# Mutating a nanobody against archease

The target is bacterial archease, possibly a single domain of it: MKKYEIFDHTADMGVRVFGRTVEEVFVNAAYALFDQWTDLRKVRKQISQEISIRGSDREDLLIRWLGELLFLGESRGFLFKEFTIRRLDSTSLRAIARGEIFDPSRHSFKTEIKAVTYHQVEVKEVDGKWEGRVIFDI

The starting nanobody, numbered sequentially along its chain, is: QVQLVESGGGLVQAGGSLRLSCVVSGSISSLYRIGWYRQAPGKQRELVAAIFPDDTTAYVDSVKGRFTISKDNAKKTVYLQMNSLKPEDTADYFCNLLLLRSGGEQVWGQGTQVTVSS

Predicted complex (target, then binder):
Amino acid sequence: MKKYEIFDHTADMGVRVFGRTVEEVFVNAAYALFDQWTDLRKVRKQISQEISIRGSDREDLLIRWLGELLFLGESRGFLFKEFTIRRLDSTSLRAIARGEIFDPSRHSFKTEIKAVTYHQVEVKEVDGKWEGRVIFDI
Amino acid sequence: QVQLVESGGGLVQAGGSLRLSCVVSGSISSLYRIGWYRQAPGKQRELVAAIFPDDTTAYVDSVKGRFTISKDNAKKTVYLQMNSLKPEDTADYFCNLLLLRSGGEQVWGQGTQVTVSS
């Protein structure tokens, strides 16, 4: 099963995310974010970061999850490639993100993502599997 | 122009401790990350630890619980406290300053050698 696919949304980037569980949708959404941002083949798993997020519902959690990851990428230079959900319920998430800090001698940025938007965000079960949708502002 | 000068390296027995210092001279920006890197013979230079303007820290997994990065803004100095040293920690250790917002401009120190004997 593919992790995600891109669809055009005017000047923005639409991402449809797939998972066997809702946790896997959160994992694959995070993967999609960084896969657009840099070449993940050049990212090593040397640093683990714990992340805790609270939200009002599952869609809000997804946006806040991706927003925190984007913040860590922009503000601290984290490039994450692997994600483990420790706990996910309707209002909270705890996870571990693994990767490394940006090194200009080994890494380059591909697509700049300016924000993770609430526009058309969706997390739903379809035929016993899960799908997510998020729009990135580029 | 910013310069970084490391000190505190040397020879130490396995299980021992060392504290590295990195003195920053020149202009200081609140938008940069300060880090320690190391390079063992025949290996690529790798990050060891980083400290950010808000004093949060990050460590590579291989040194978590053994190494601590800290800074003293008044002295313009960044420290790496290295405890429970292992022969695998033997390397040249370099201080590095990275401007995260401007596309990754870097400043490197000249390094300080750490040798851990068994």
């Amino acid at each position: 099963m593919k992790k995600y696919e891109i669809f055009d949304h005017t000047a923005d980037m639409g991402v449809r995310v797939f998972g066997r569980t809702v946790e896997e949708v959160f994992v694959n959404a995070a993967y999609a974010l960084f896969d657009q941002w840099t070449d993940l083949r050049k990212v090593r798993k040397q640093i683990s970061q714990e992340i805790s997020i609270r939200g009002s519902d599952r869609e809000d959690l997804l946006i806040r999850w991706l927003g925190e990851l984007l913040f860590l990428g922009e503000s601290r230079g984290f490039l994450f490639k692997e994600f483990t959900i420790r706990r996910l319920d309707s209002t909270s998430l705890r996870a571990i993100a693994r990767g490394e800090i940006f090194d200009p001698s080994r890494h380059s940025f591909k697509t700049e993502i300016k924000a993770v938007t609430y526009h058309q965000v969706e997390v739903k079960e379809v035929d016993g599997k899960w799908e997510g949708r998020v729009i990135f502002d580029i | 122009q910013v310069q970084l000068v490391e000190s505190g390296g040397g020879l130490v027995q396995a299980g021992g401790s060392l504290r590295l210092s990195c003195v920053v001279s020149g202009s200081i920006s609140s938008l940069y990350r300060i880090g320690w890197y190391r390079q063992a013979p025949g290996k690529q230079r790798e990050l060891v630890a980083a400290i950010f303007p808000d004093d949060t820290t990050a460590y590579v997994d291989s040194v978590k619980g053994r190494f601590t990065i800290s800074k003293d803004n008044a002295k313009k100095t960044v420290y790496l406290q290295m405890n429970s040293l292992k022969p695998e920690d033997t390397a040249d250790y370099f201080c590095n300053l990275l401007l995260l917002r401007s596309g990754g401009e870097q400043v490197w120190g000249q390094g300080t050698q750490v040798t851990v004997s068994s």

All structures and binding effects here are predicted by computation rather than measured.

## Trial 1

Problem: How does the starting nanobody respond to R to K at position 33 (CDR1) and A to R at position 50 (CDR2)?

Solution: Predicted binding is greatly reduced, and no reliable complex emerges. Both original residues only graze target I101. A bulky, charged arginine may not fit where alanine sits, but either mutation could be responsible. The starting design remains the incumbent, the best so far.

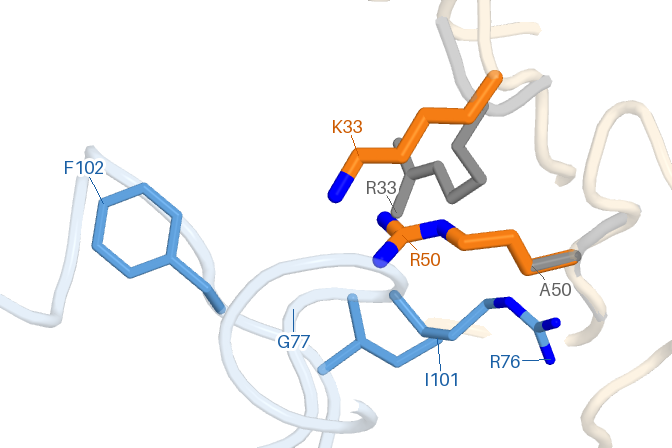
R to K at position 33 and A to R at position 50, overlaid on the earlier pose near target R76 and I101, with old side chains gray, new ones orange and target residues blue. Throughout, dashed lines are the polar contacts of just the one model drawn; the text follows the consensus of the predictions, so the two can differ.

## Trial 2

Problem: What follows from F to Y at position 52 and Y to F at position 59, both in CDR2?

Solution: The pair is predicted to impair binding and is discarded. Y52 packs against target R76, as phenylalanine does, and adds a hydrogen bond to its backbone. F59 still brushes target I47 but no longer Q46. These small differences do not explain the decline.

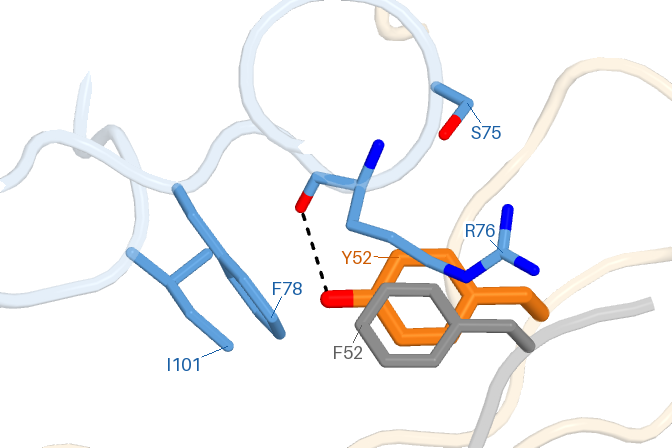
F to Y at position 52, near target R76 and F78.

## Trial 3

Problem: What is the effect of T to S at position 56 (CDR2) with G to N at position 104 (CDR3)?

Solution: Predicted binding is essentially unchanged, so the incumbent stays. Serine preserves the hydroxyl and the hydrogen bond to target R76 but, lacking threonine's methyl, loses the packing. N104 rests against target F102 and P104, which glycine hardly reaches. Gain and loss may cancel.

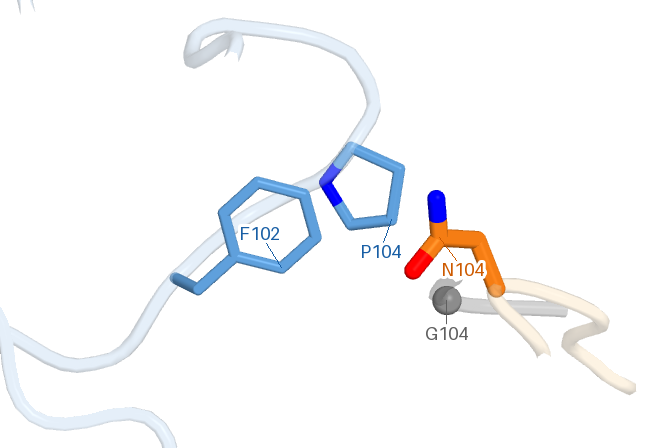
G to N at position 104, beside target F102 and P104.

## Trial 4

Problem: How does the nanobody fare with F to L at position 52, L to G at position 100 (CDR3) and G to A at position 104?

Solution: The set is predicted to be tolerated, without displacing the incumbent. L52 still packs on target R76, G100 gives up that contact, and A104 makes no lasting contact. The nanobody shifts, and its Q106 leaves target P104. Possibly in compensation, its A58 packs on target I101, while its R33 and R101 hydrogen-bond to the backbones of target F102 and G73, respectively.

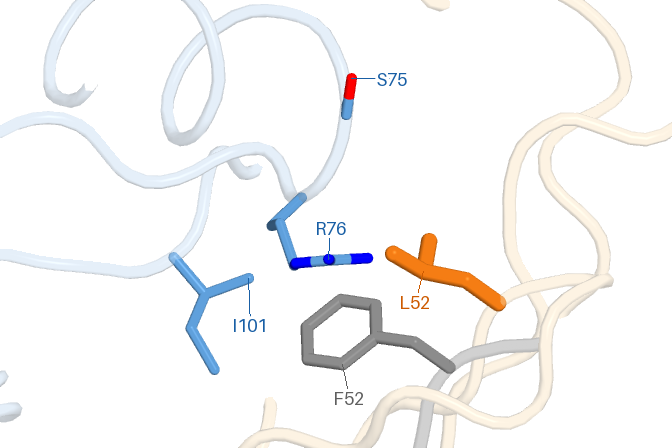
F to L at position 52, near target R76 and I101.

## Trial 5

Problem: What comes of R to E at position 33, F to L at position 52 and T to V at position 56?

Solution: These mutations are predicted to be severely damaging, leave no dependable pose, and are dropped. Valine cannot make threonine's hydrogen bond to target R76, and glutamate reverses the charge near target I101. Since leucine appears in the tolerated trial 4, the other mutations are likelier causes.

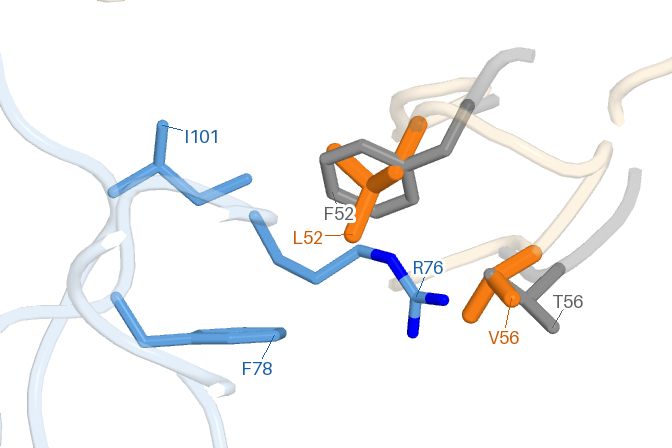
F to L at position 52 and T to V at position 56, near target R76 and F78.

## Trial 6

Problem: How does CDR2 take T to Y at position 56 with A to H at position 58?

Solution: Predicted affinity decreases sharply, with no credible pose, and neither mutation is kept. In the incumbent, T56 hydrogen-bonds to target R76 and A58 packs on target F78. Two rings may crowd this area, or polar histidine may suit F78 poorly.

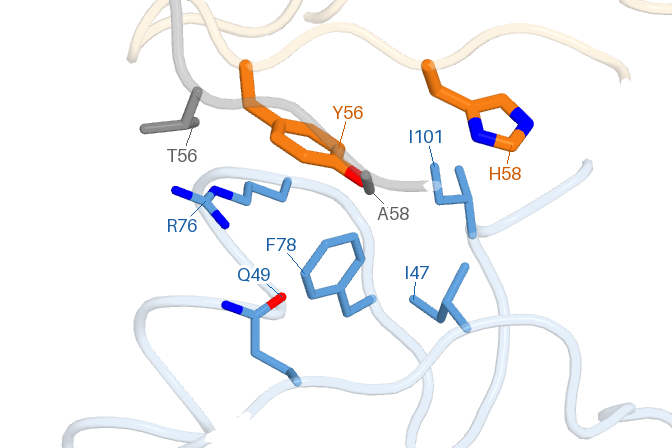
T to Y at position 56 and A to H at position 58, near target R76, F78 and I101.

## Trial 7

Problem: What happens with F to P at position 52, D to V at position 54 (CDR2) and L to Y at position 100?

Solution: The combination is predicted to destabilize the complex greatly and is rejected. No trustworthy pose remains. All three original residues touch target R76, D54 through a salt bridge. Valine removes that charge pairing and proline may distort CDR2, though their effects cannot be separated from tyrosine's.

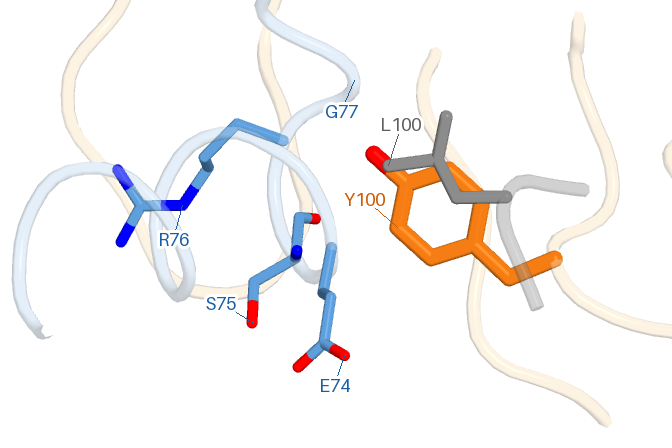
L to Y at position 100, overlaid on the earlier pose near target S75 and R76.

## Trial 8

Problem: What does F to Y at position 52 do alongside G to Y at position 103 (CDR3)?

Solution: Predicted binding is reduced, the pose is uncertain, and the incumbent stands. Nanobody G103 has no steady contact to lose, although its flexibility may matter. Together with trial 2, this hints that a hydroxyl on the ring beside target R76 is unhelpful, but neither trial isolates it.

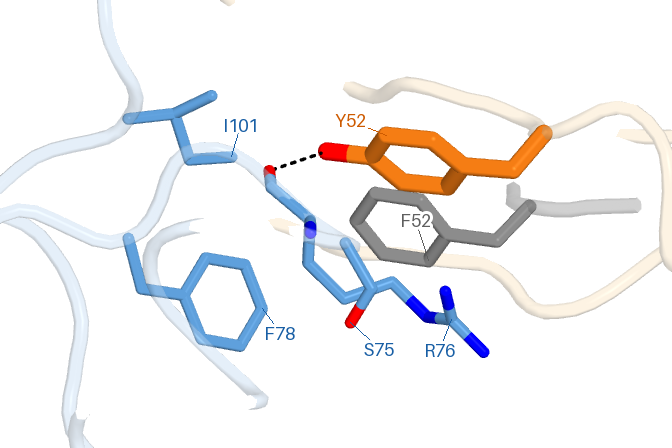
F to Y at position 52, near target S75 and R76.

## Trial 9

Problem: What results from L to V at position 31 (CDR1) and S to G at position 102 (CDR3)?

Solution: Predicted affinity increases greatly, making this the incumbent. Position 31 has no steady contact before or after, and G102 gains only a light touch on target F102 and F109.

The pose shifts, however. Nanobody R33 hydrogen-bonds to the backbone of target F102, L98 packs on that same residue, and D61 packs on target Q46, while nanobody K64 loses its bond to the target S48 backbone. Glycine may let CDR3 settle differently, but valine could also contribute.

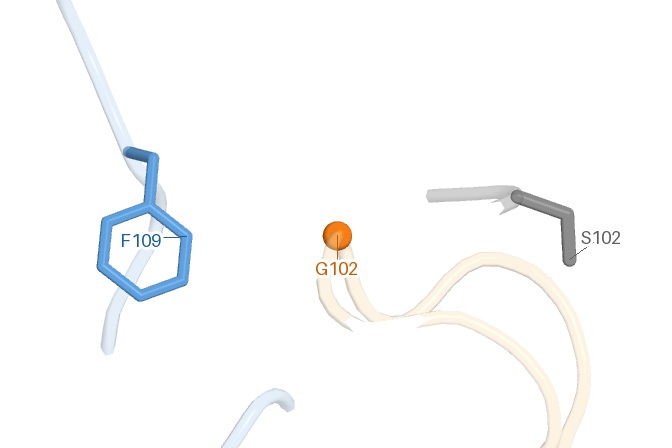
S to G at position 102 near target F109, with the old nanobody overlaid on the new pose.

## Trial 10

Problem: How does this incumbent respond to Y to F at position 32 (CDR1) and F to L at position 52?

Solution: The mutations are predicted to be damaging and are not carried forward. Position 32 trades a faint contact with target E74 for one with S75, and L52 still packs on target R76. Farther away, nanobody L98 loses its packing on target P104, which may account for the decline.

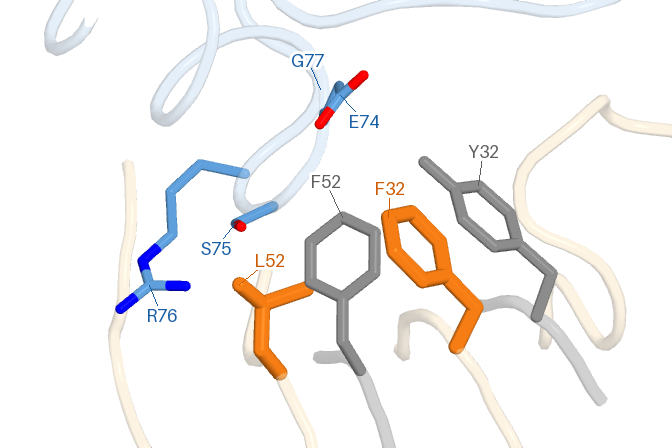
F to L at position 52 and Y to F at position 32, near target E74, S75 and R76.

## Trial 11

Problem: What is the outcome of T to D at position 56, A to I at position 58 and G to I at position 104?

Solution: The trio is predicted to improve binding and enters the incumbent. D56 keeps the packing on target R76 and adds a salt bridge. I58 covers target F78 and I101, as alanine does, and also reaches R76. I104 packs on target F102 and P104, where glycine has no stable contact. Charge pairing and fuller hydrophobic cover plausibly share the credit.

Elsewhere, nanobody R33 packs on target I101 and nanobody R45 gains a backbone hydrogen bond to target R44, while the new D61 and L98 packing from trial 9 disappears.

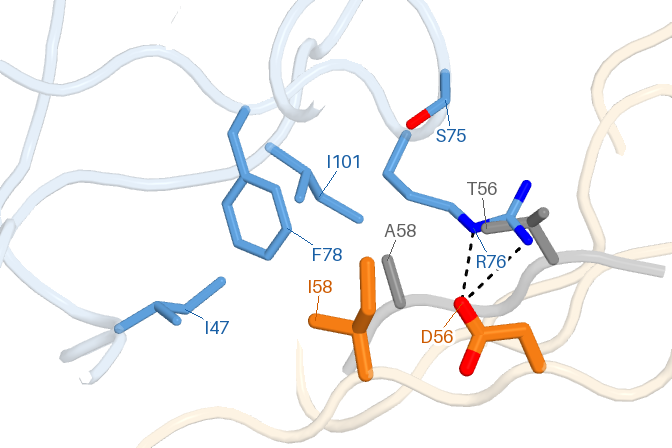
A to I at position 58 and T to D at position 56, near target R76, F78 and I101.

## Trial 12

Problem: What follows from D to Y at position 54 and I to F at position 58?

Solution: Predicted binding is drastically reduced, no convincing pose appears, and the incumbent holds. Tyrosine cannot form aspartate's salt bridge with target R76, and phenylalanine may be too large for isoleucine's place against target F78 and I101. Either could matter.

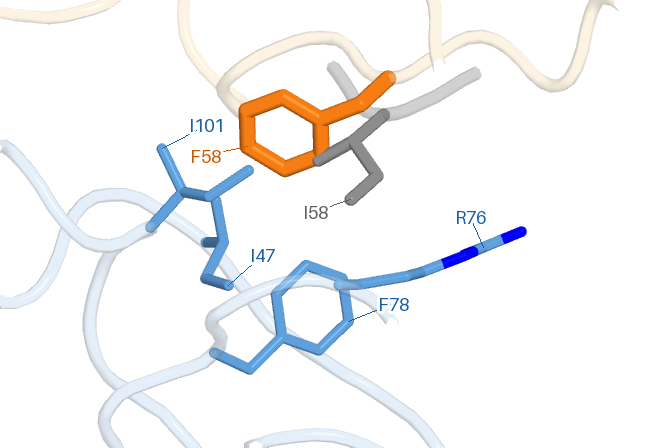
I to F at position 58, near target I47, F78 and I101.

## Trial 13

Problem: How does the incumbent fare with Y to L at position 32, R to P at position 33 and I to N at position 58?

Solution: The set is predicted to impair binding severely and is discarded. L32 loses tyrosine's light contacts around target R76. P33 loses arginine's packing on target I101 and hydrogen bond to the F102 backbone. Polar N58 retains only target F78. The pose shifts, and new packing by nanobody L98, L99 and L100 apparently cannot compensate.

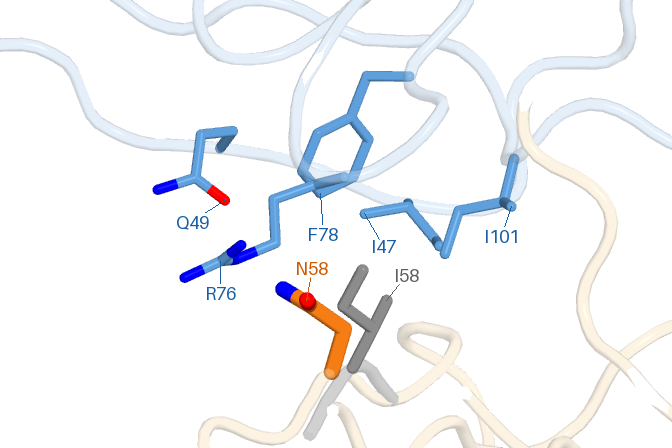
I to N at position 58, near target R76, F78 and I101.

## Trial 14

Problem: What comes of R to V at position 33 with Q to S at position 106 (CDR3)?

Solution: Predicted affinity decreases, so neither mutation stays. S106 packs on target P104 as glutamine does. V33, however, merely skims target R76 and I101 and loses the bond to the F102 backbone, suggesting that arginine's reach and hydrogen bonding matter. The pose also moves, separating the nanobody's framework residues E46 and V60 from target Q46.

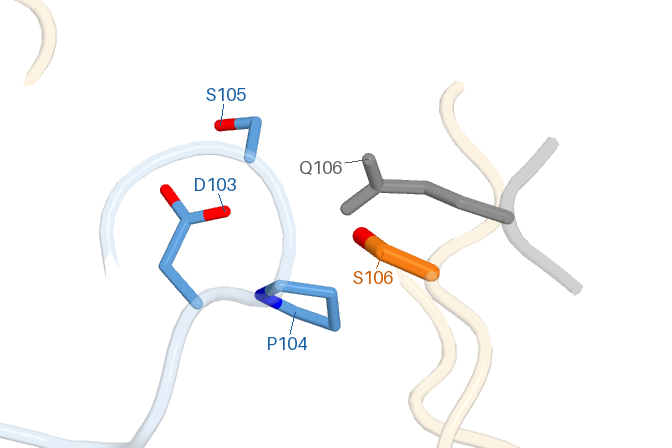
Q to S at position 106, beside target D103, P104 and S105.

## Trial 15

Problem: What is the effect of D to Q at position 54 and D to Y at position 56?

Solution: The pair is predicted to be tolerated, leaving the incumbent in place. Both salt bridges to target R76 vanish, as does nanobody I58's packing on it. Q54 hardly meets the arginine, but Y56 packs against it, and an aromatic ring beside a cation may offset the losses. Its tolerance here casts more suspicion on histidine in trial 6, although the background differs.

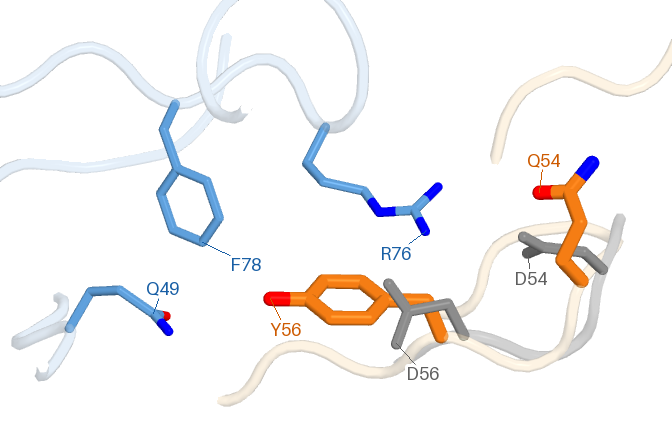
D to Y at position 56 and D to Q at position 54, near target R76 and F78.

## Trial 16

Problem: What happens with S to G at position 29 (CDR1) and D to Y at position 56?

Solution: These mutations are predicted to stabilize the complex, and both join the incumbent. Position 29 makes no steady contact either way. Y56 gives up aspartate's salt bridge but packs on target R76, while nanobody I58 exchanges R76 for target I47. Unlike in trial 15, nanobody D54 remains, suggesting that R76 favors an acid and a ring together. An indirect effect of glycine is also possible.

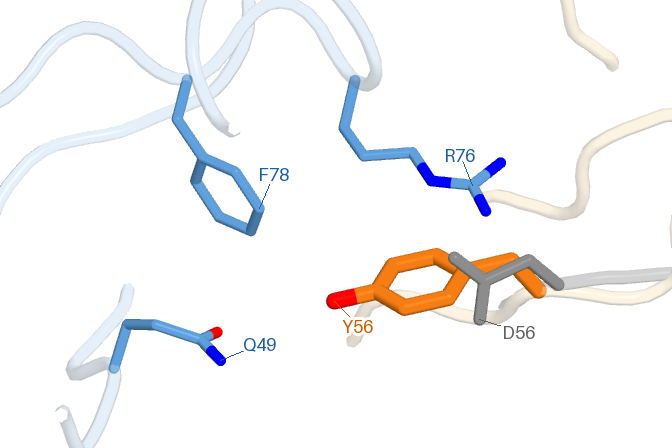
D to Y at position 56, near target Q49, R76 and F78.

## What archease favors in a binder

The best design overall comes from trial 16, with a confidently modelled interface and far better predicted binding than the start: QVQLVESGGGLVQAGGSLRLSCVVSGSIGSVYRIGWYRQAPGKQRELVAAIFPDDYTIYVDSVKGRFTISKDNAKKTVYLQMNSLKPEDTADYFCNLLLLRGGIEQVWGQGTQVTVSS

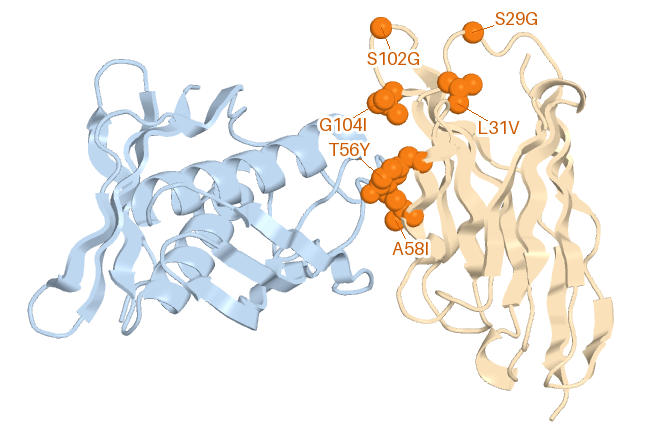
The final complex, with target pale blue, nanobody pale orange and side chains that differ from the start as orange spheres.

The predictions favor surrounding the target's helical R76 with an acid at nanobody position 54, phenylalanine at 52 and tyrosine at 56. The hydrophobic patch of target I47, F78 and I101 suits isoleucine at 58, with framework L47 also covering I101. Along the target's I101 to P104 loop, they favor arginine at 33 for its reach to the F102 backbone, packing from L98, I104 and Q106, and possibly a flexible glycine at 102.

Nanobody Q44, R45, E46, V60, D61 and K64 engage target R44 through S48, largely by hydrogen bonds. These positions go unmutated, so their preferences are untested.

The predictions argue against replacing nanobody R33, and against tyrosine at 52, arginine at 50, valine or tyrosine at 54, and aromatic or polar residues at 58. Because every trial combines mutations, each preference remains an inference.